# Nanobody designs against a Streptomyces HEPN domain-containing protein

Target, a HEPN domain-containing protein from Streptomyces: MRETSRPSNVALGHITLGGSLYEDPQTPQDWEDVALERRSDAVELRRAERHVACLYYLGFTAECFAKALCVARGRTVPRGRDGHNVLVILEQAGFSPQVLPQEVRSFLADRDVALRYQPVLPEDVKIEDEIRAANRFVSWCTTQLRRRSRTHSTGARRRNAP

Starting nanobody (VHH), numbered sequentially along the chain: EVQLVESGGGVVQPGGSLRLSCVASRITYDIFLMAWYRQTPGNQRDWLATITDDDFTNYADSVKGRFTVSRDNAKNTVYLQMNSLRPEDTALYYCRDEIKDYWGQGTLVTVSS

A model of the two together, with the target as the first chain:
Amino acid sequence: MRETSRPSNVALGHITLGGSLYEDPQTPQDWEDVALERRSDAVELRRAERHVACLYYLGFTAECFAKALCVARGRTVPRGRDGHNVLVILEQAGFSPQVLPQEVRSFLADRDVALRYQPVLPEDVKIEDEIRAANRFVSWCTTQLRRRSRTHSTGARRRNAP
Amino acid sequence: EVQLVESGGGVVQPGGSLRLSCVASRITYDIFLMAWYRQTPGNQRDWLATITDDDFTNYADSVKGRFTVSRDNAKNTVYLQMNSLRPEDTALYYCRDEIKDYWGQGTLVTVSS
């Protein structure tokens, strides 16, 4: 169950009555929790054969994992249009997309919010391939998030890391 | 809910090998991403390896080249093959469903001469 009562610094009026009812996730774990919830939603949508919605939610999964990486590395989370571009978010977190397998890079490059306006997937998009790529991205992200702090703090120099 | 049961722990000499098993018993859920962790007394659990349902693997630097994770989906089982064991590998080893955050109870590995 998501706990929304994680306020720090709430007292100084940065919450407006006309604004959002929800705060953005704060910690790497908070972003990961959201990502995993969106992946759970995508799994149910796939089971129901709702392919456009499934792929769209896999996009949320990827976006939220990339934002978890930003926060984990002490980087500003991109906002606006950049906040929906997973490749931009990964670069902001300090990762070259080239460290990812080609199929994962293609999946990430194709995450476009306009997908929500499509009644069906393009003919050349196979939902099972997209799921596989998303799953590999999730695995890669958890690897980065699980690495110890001192390894993480020196990660910028790991050009030949495996 | 997933129930995870580890086995295969024991006592082994330095340089030796062990294979750990993790059997998952859950009828209604896909187990997509499984991981191995270990814990020494007084420390947090350390991530070691992950494996997806299509055998995509990732390893912590400390075990890369020595440990191999694999799975047999027909048996709902994930394995950790541990080679070239060192005294510092002595720990309680856990498997985890990374997505649903279920943990097994652990299996003890002791590496000593």

All structures and binding outcomes here were computed, not measured.

## Design 1: D54N and F56M

For binding to the target, D54N with F56M was predicted to be very harmful relative to the starting nanobody, which served as the template (the best design so far). In the binder's CDR2, D54 had formed a salt bridge with target R136 and rested against R132, while F56 had contacted target P101, R136 and S139. The variant could not be placed on the target with confidence. Losing the charge, the aromatic ring or both may have been responsible. Neither substitution was kept.

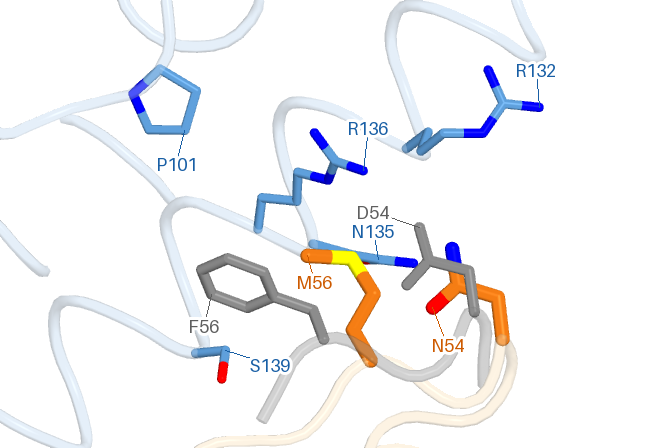
D54N and F56M near target P101, R132, R136 and S139, with old side chains in gray, new ones in orange and target residues in blue. Each close-up shows one of several predicted models, with close polar atoms joined by dashes; a bond that most other predictions lack is treated as absent in the text.

## Design 2: F32W and D54N

The F32W/D54N variant probably bound worse than the template, according to the model. F32, in the binder's CDR1, had nestled against target R39, N135 and V138. No reliable arrangement of the new complex emerged. Tryptophan may have been too bulky for that spot, but D54N again removed the charge facing target R136, so the loss could not be assigned to either substitution. Both were dropped.

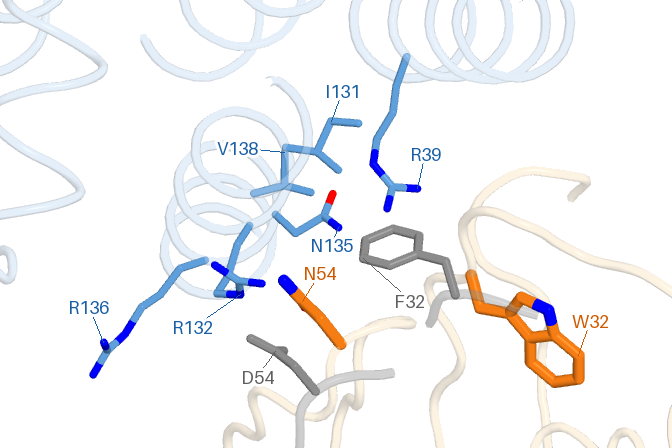
F32W and D54N near target R39, R132, N135, R136 and V138.

## Design 3: N58T and R96E

According to the prediction, the N58T/R96E variant bound far worse than the template. Binder N58, in CDR2, had hydrogen-bonded to target S139 and touched T143. Binder R96, in CDR3, had sat close to target R146, another positive charge. Reversing that charge might have been expected to relieve repulsion, yet the variant had no dependable binding position, and the effects of the two substitutions could not be separated. The template was unchanged.

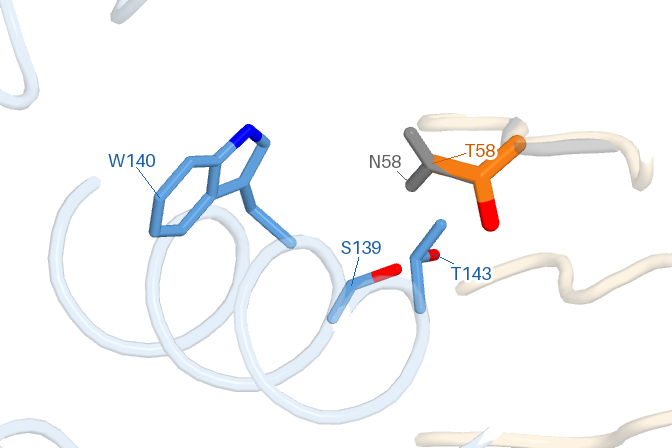
N58T beside target S139, W140 and T143, with the variant laid onto the template's pose.

## Design 4: F32L

When F32L was made in this binder, predicted binding stayed about the same. The phenylalanine ring in CDR1 had reached target R39, N135 and V138, whereas leucine only grazed R39, and the binder shifted on the target. A smaller hydrophobic side chain was apparently sufficient here, although the contacts did not explain why losing so much of the packing cost so little. The template retained F32.

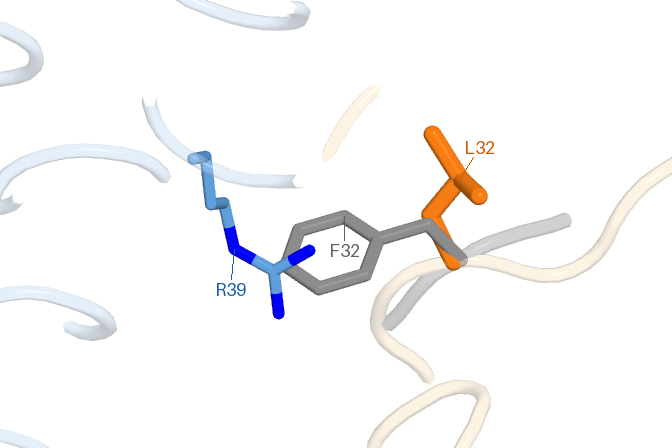
F32L next to target R39, with the old binder laid onto the new pose.

## Design 5: F32D

With F32D, predicted affinity for the target worsened sharply. Aspartate put a short, charged side chain where the CDR1 ring had lain against target R39, N135 and V138, and the binder's placement became uncertain. The nearby arginine evidently did not make this a good site for an acid. Since leucine had been tolerated, the position probably needed a nonpolar surface, and the substitution was discarded.

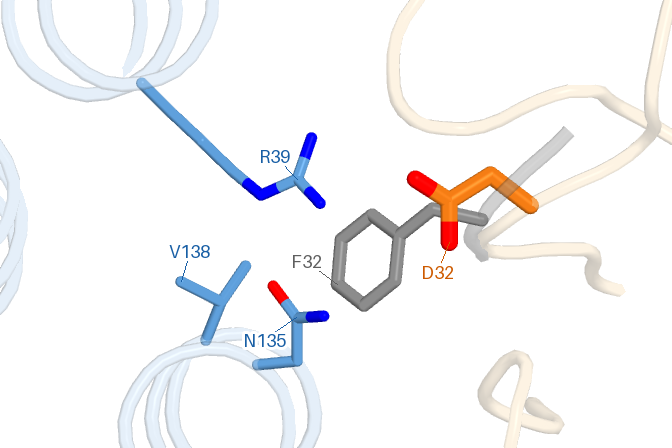
F32D near target R39, N135 and V138, with the variant laid onto the template's pose.

## Design 6: D54R

Introducing D54R greatly lowered predicted binding. The CDR2 aspartate had paired with target R136 and touched R132, so the substitution brought a positive charge up to a pair of arginines. The model found no convincing pose. Repulsion and the lost salt bridge were the likely causes, consistent with the poor showing of both designs containing the neutral D54N. D54 stayed in the template.

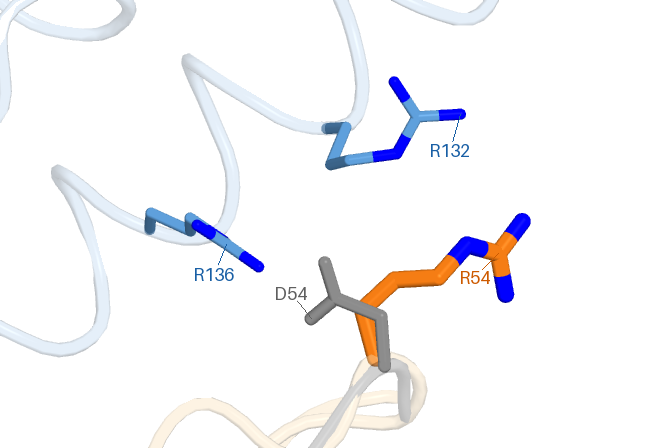
D54R facing target R132 and R136, with the variant laid onto the template's pose.

## Design 7: R96Y

For binding to the target, R96Y was computed to be strongly harmful. Tyrosine removed the like-charge pairing between binder R96 and target R146, but the complex could no longer be modelled with confidence. The contacts with the target did not account for this. R96 may have supported the shape of CDR3 or positioned neighboring binder residues, which would also fit the result of the design containing R96E. The arginine was retained.

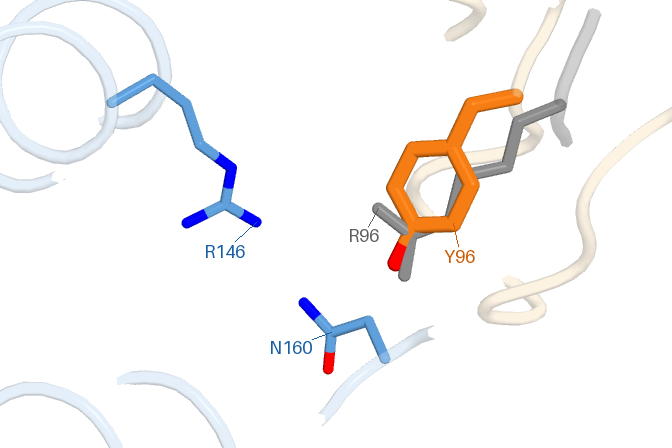
R96Y with target R146 and N160.

## Design 8: N58F

The N58F variant probably bound worse, judging by the prediction. The asparagine in CDR2 had hydrogen-bonded to target S139 and leaned on T143. Phenylalanine lay against S139, W140 and T143, but its side chain could not form the hydrogen bond, and the binder moved. Reaching the target's tryptophan did not improve the design, perhaps because a large nonpolar ring fitted this partly polar patch poorly. N58F was not carried forward.

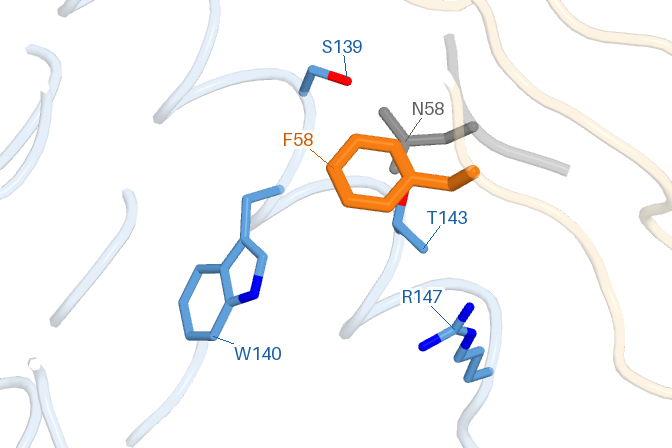
N58F with target S139, W140, T143 and R147.

## Design 9: F56Y

According to the prediction, the F56Y variant bound better than the template. Tyrosine kept the CDR2 ring against the same target residues, P101, R136 and S139. Its hydroxyl may have suited the polar surroundings while the ring preserved the packing, but no new hydrogen bond was seen at this position, so the contacts left the gain unexplained. The F56Y variant became the template.

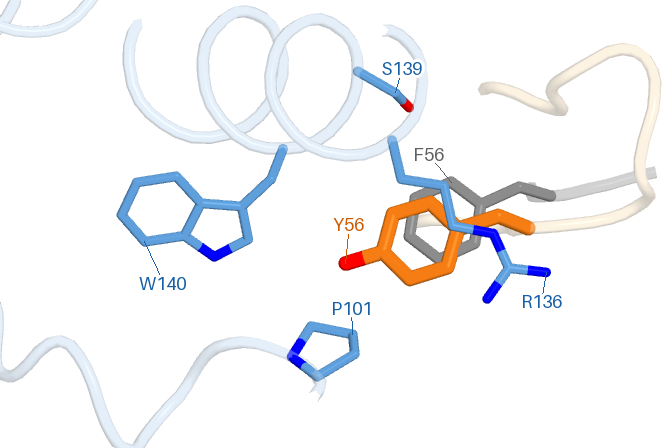
F56Y with target P101, R136, S139 and W140.

## Design 10: Y59F and K100L

When Y59F and K100L were made together, predicted binding went down. Binder residue 59, in CDR2, hydrogen-bonded to target R147 through its backbone, and this bond survived the loss of the side-chain hydroxyl. K100, in CDR3, had only brushed target N160, and leucine made no lasting contact. These small differences did not explain the decline or show which substitution caused it. The template remained the F56Y variant.

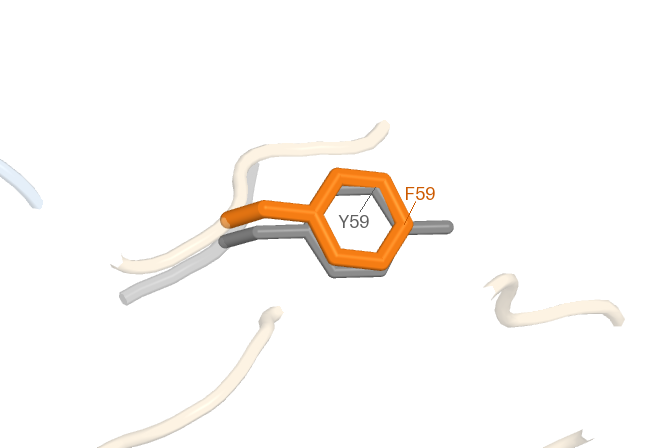
Y59F, with no target residue close enough to be drawn.

## Design 11: N58D and I99T

With N58D and I99T, predicted affinity improved. In CDR2, binder D58 still touched target T143 but lacked the hydrogen bond that asparagine had made to S139. In CDR3, T99 lay against target L36, as isoleucine had. The binder shifted, and its T50 also lost a hydrogen bond to S139, so those bonds were evidently dispensable in this setting.

An added negative charge may have suited the arginine-rich target surface, though D58 showed no salt bridge in this model and neither substitution was tested alone. Both joined F56Y in the new template.

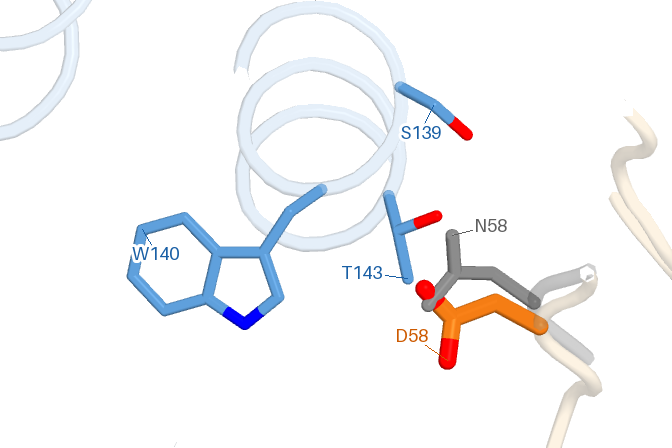
N58D beside target S139, W140 and T143.

## Design 12: Y56F

Introducing Y56F left predicted binding essentially intact. In the current template, binder Y56 had contacted target R136 and S139. The restored phenylalanine contacted P101 and R136, and nearby binder D58 gained a salt bridge with target R147. That bridge may have offset the loss of the hydroxyl, or tyrosine's earlier advantage may have depended on the previous pose. Either aromatic residue served in this background, and Y56 was kept.

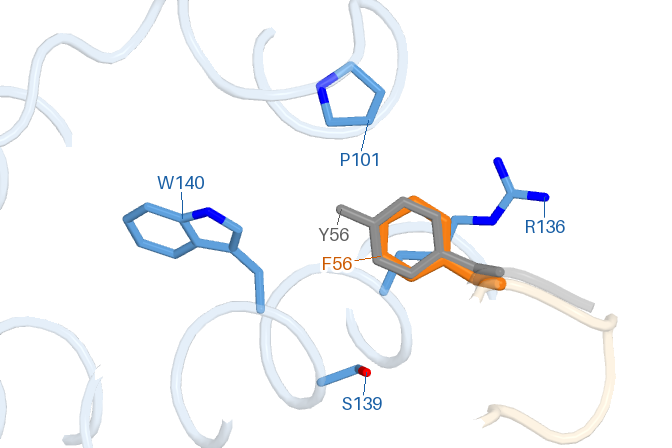
Y56F with target P101, R136, S139 and W140.

## Design 13: F32N

For binding to the target, F32N was predicted to be severely harmful. Asparagine held no stable contact in place of the CDR1 ring's packing with target R39, N135 and V138. The binder shifted and lost interactions elsewhere: the salt bridge from its D30 to target R39, the contact of its L33 with S139, and the backbone hydrogen bond from its Y59 to R147.

A neutral polar residue thus fared poorly, as aspartate had, which suggested that a hydrophobic side chain at position 32 helped seat the whole binder. F32 was retained.

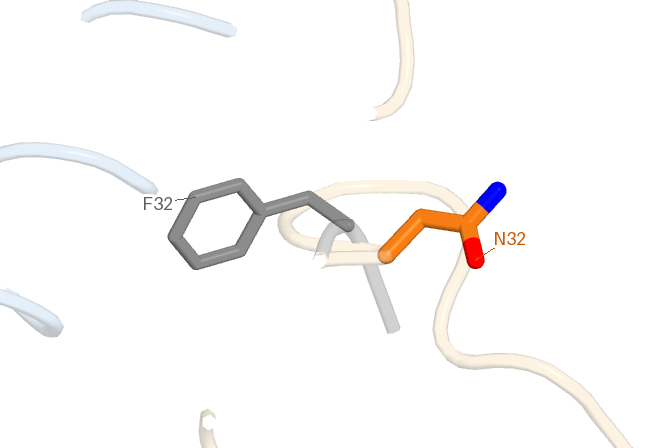
F32N, with the old binder laid onto the new pose and no target residue close enough to be drawn.

## Design 14: T52S

The T52S variant probably bound better, going by the model. Binder T52, in CDR2, had made only glancing contact with target N135 and S139, and serine just brushed S139. The larger changes lay around it. As the pose shifted, binder T50 settled against target T143, and binder Y56 gained both a contact with W140 and a hydrogen bond to T143. Binder D54 lost its contact with R132.

Removing a methyl group may have let CDR2 sit more closely along the target helix, so that neighboring residues supplied the gain. T52S was added to the template.

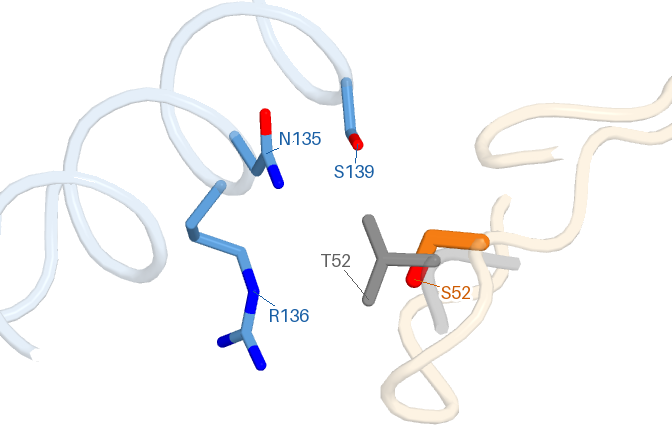
T52S near target N135, R136 and S139.

## Design 15: R96Y and E98T

According to the prediction, the R96Y/E98T variant bound much worse than the template. In CDR3, binder E98 had formed a salt bridge with target R146 and rested on T142, while binder R96 lay near the same arginine. The variant removed both charges and had no trustworthy pose. Losing the bridge probably hurt, but R96Y alone had already been very damaging in an earlier template, so the share of E98T was unknown. Neither was adopted.

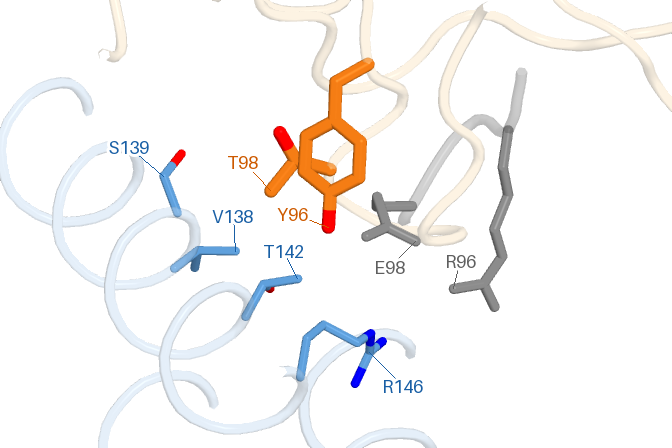
R96Y and E98T with target V138, S139, T142 and R146.

## Design 16: E98R

When E98R was made alone, predicted binding fell steeply. The CDR3 glutamate that had touched target T142 and paired with R146 became a positive residue, with binder R96 already close by. The model could not settle on a placement for the binder. Exchanging a salt bridge for a cluster of like charges was the likely cause, mirroring D54R. E98 stayed in the template.

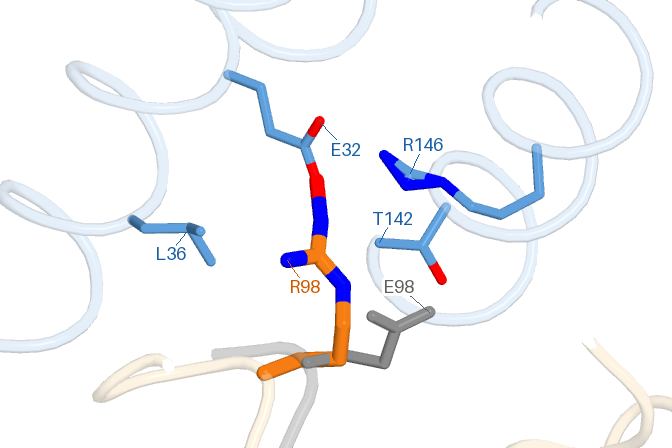
E98R with target E32, L36, T142 and R146.

## Design 17: K100R

With K100R, predicted affinity was roughly maintained. In the current template, K100 in CDR3 had hydrogen-bonded to target S40. Arginine kept the positive charge but made no persistent contact with the target, which suggested that this hydrogen bond contributed little. The template retained K100.

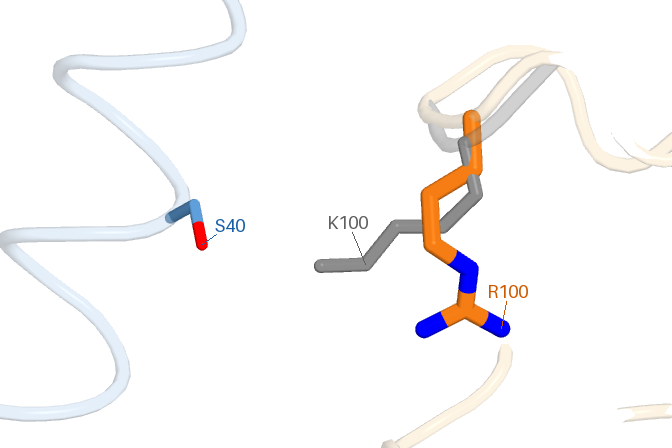
K100R near target S40.

## The best design and what the target favored

The best design was design 14, which carried T52S, F56Y, N58D and I99T. It had a confidently modelled interface and was predicted to bind far better than the starting nanobody.

Final sequence: EVQLVESGGGVVQPGGSLRLSCVASRITYDIFLMAWYRQTPGNQRDWLATISDDDYTDYADSVKGRFTVSRDNAKNTVYLQMNSLRPEDTALYYCRDETKDYWGQGTLVTVSS

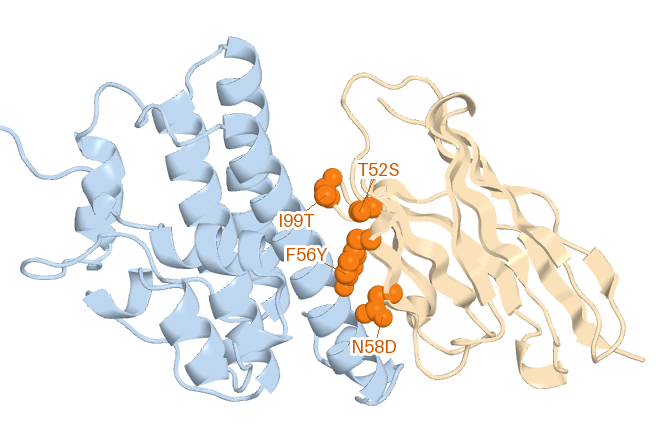
The whole final complex, with the target in pale blue, the binder in pale orange and the side chains that differ from the start as orange spheres.

The predictions favored acidic binder residues facing the arginines along the target's helix from N135 to R147. In the final model, binder D54 paired with target R136, E98 with R146, and both D58 and framework D61 with R147. The binder's framework also contributed through a hydrogen bond from Y37 to R146 and the packing of W47 against T143, R146 and R147, although neither position was varied.

Alongside those charges, the predictions favored a hydrophobic residue at binder position 32, either phenylalanine against target R39, N135 and V138 or the smaller leucine. Position 56 did well with an aromatic ring, and its tyrosine ended up against target R136, S139 and W140, hydrogen-bonded to T143. Serine was preferred to threonine at 52, while aspartate at 58 and threonine at 99 were supported only as a pair. Position 100 accepted lysine or arginine.

The predictions argued against small polar or acidic residues at binder position 32, positive charges at 54 or 98, and phenylalanine at 58. They also favored leaving R96 in place: despite its apparent repulsion with target R146, every design that replaced it was predicted to bind far worse.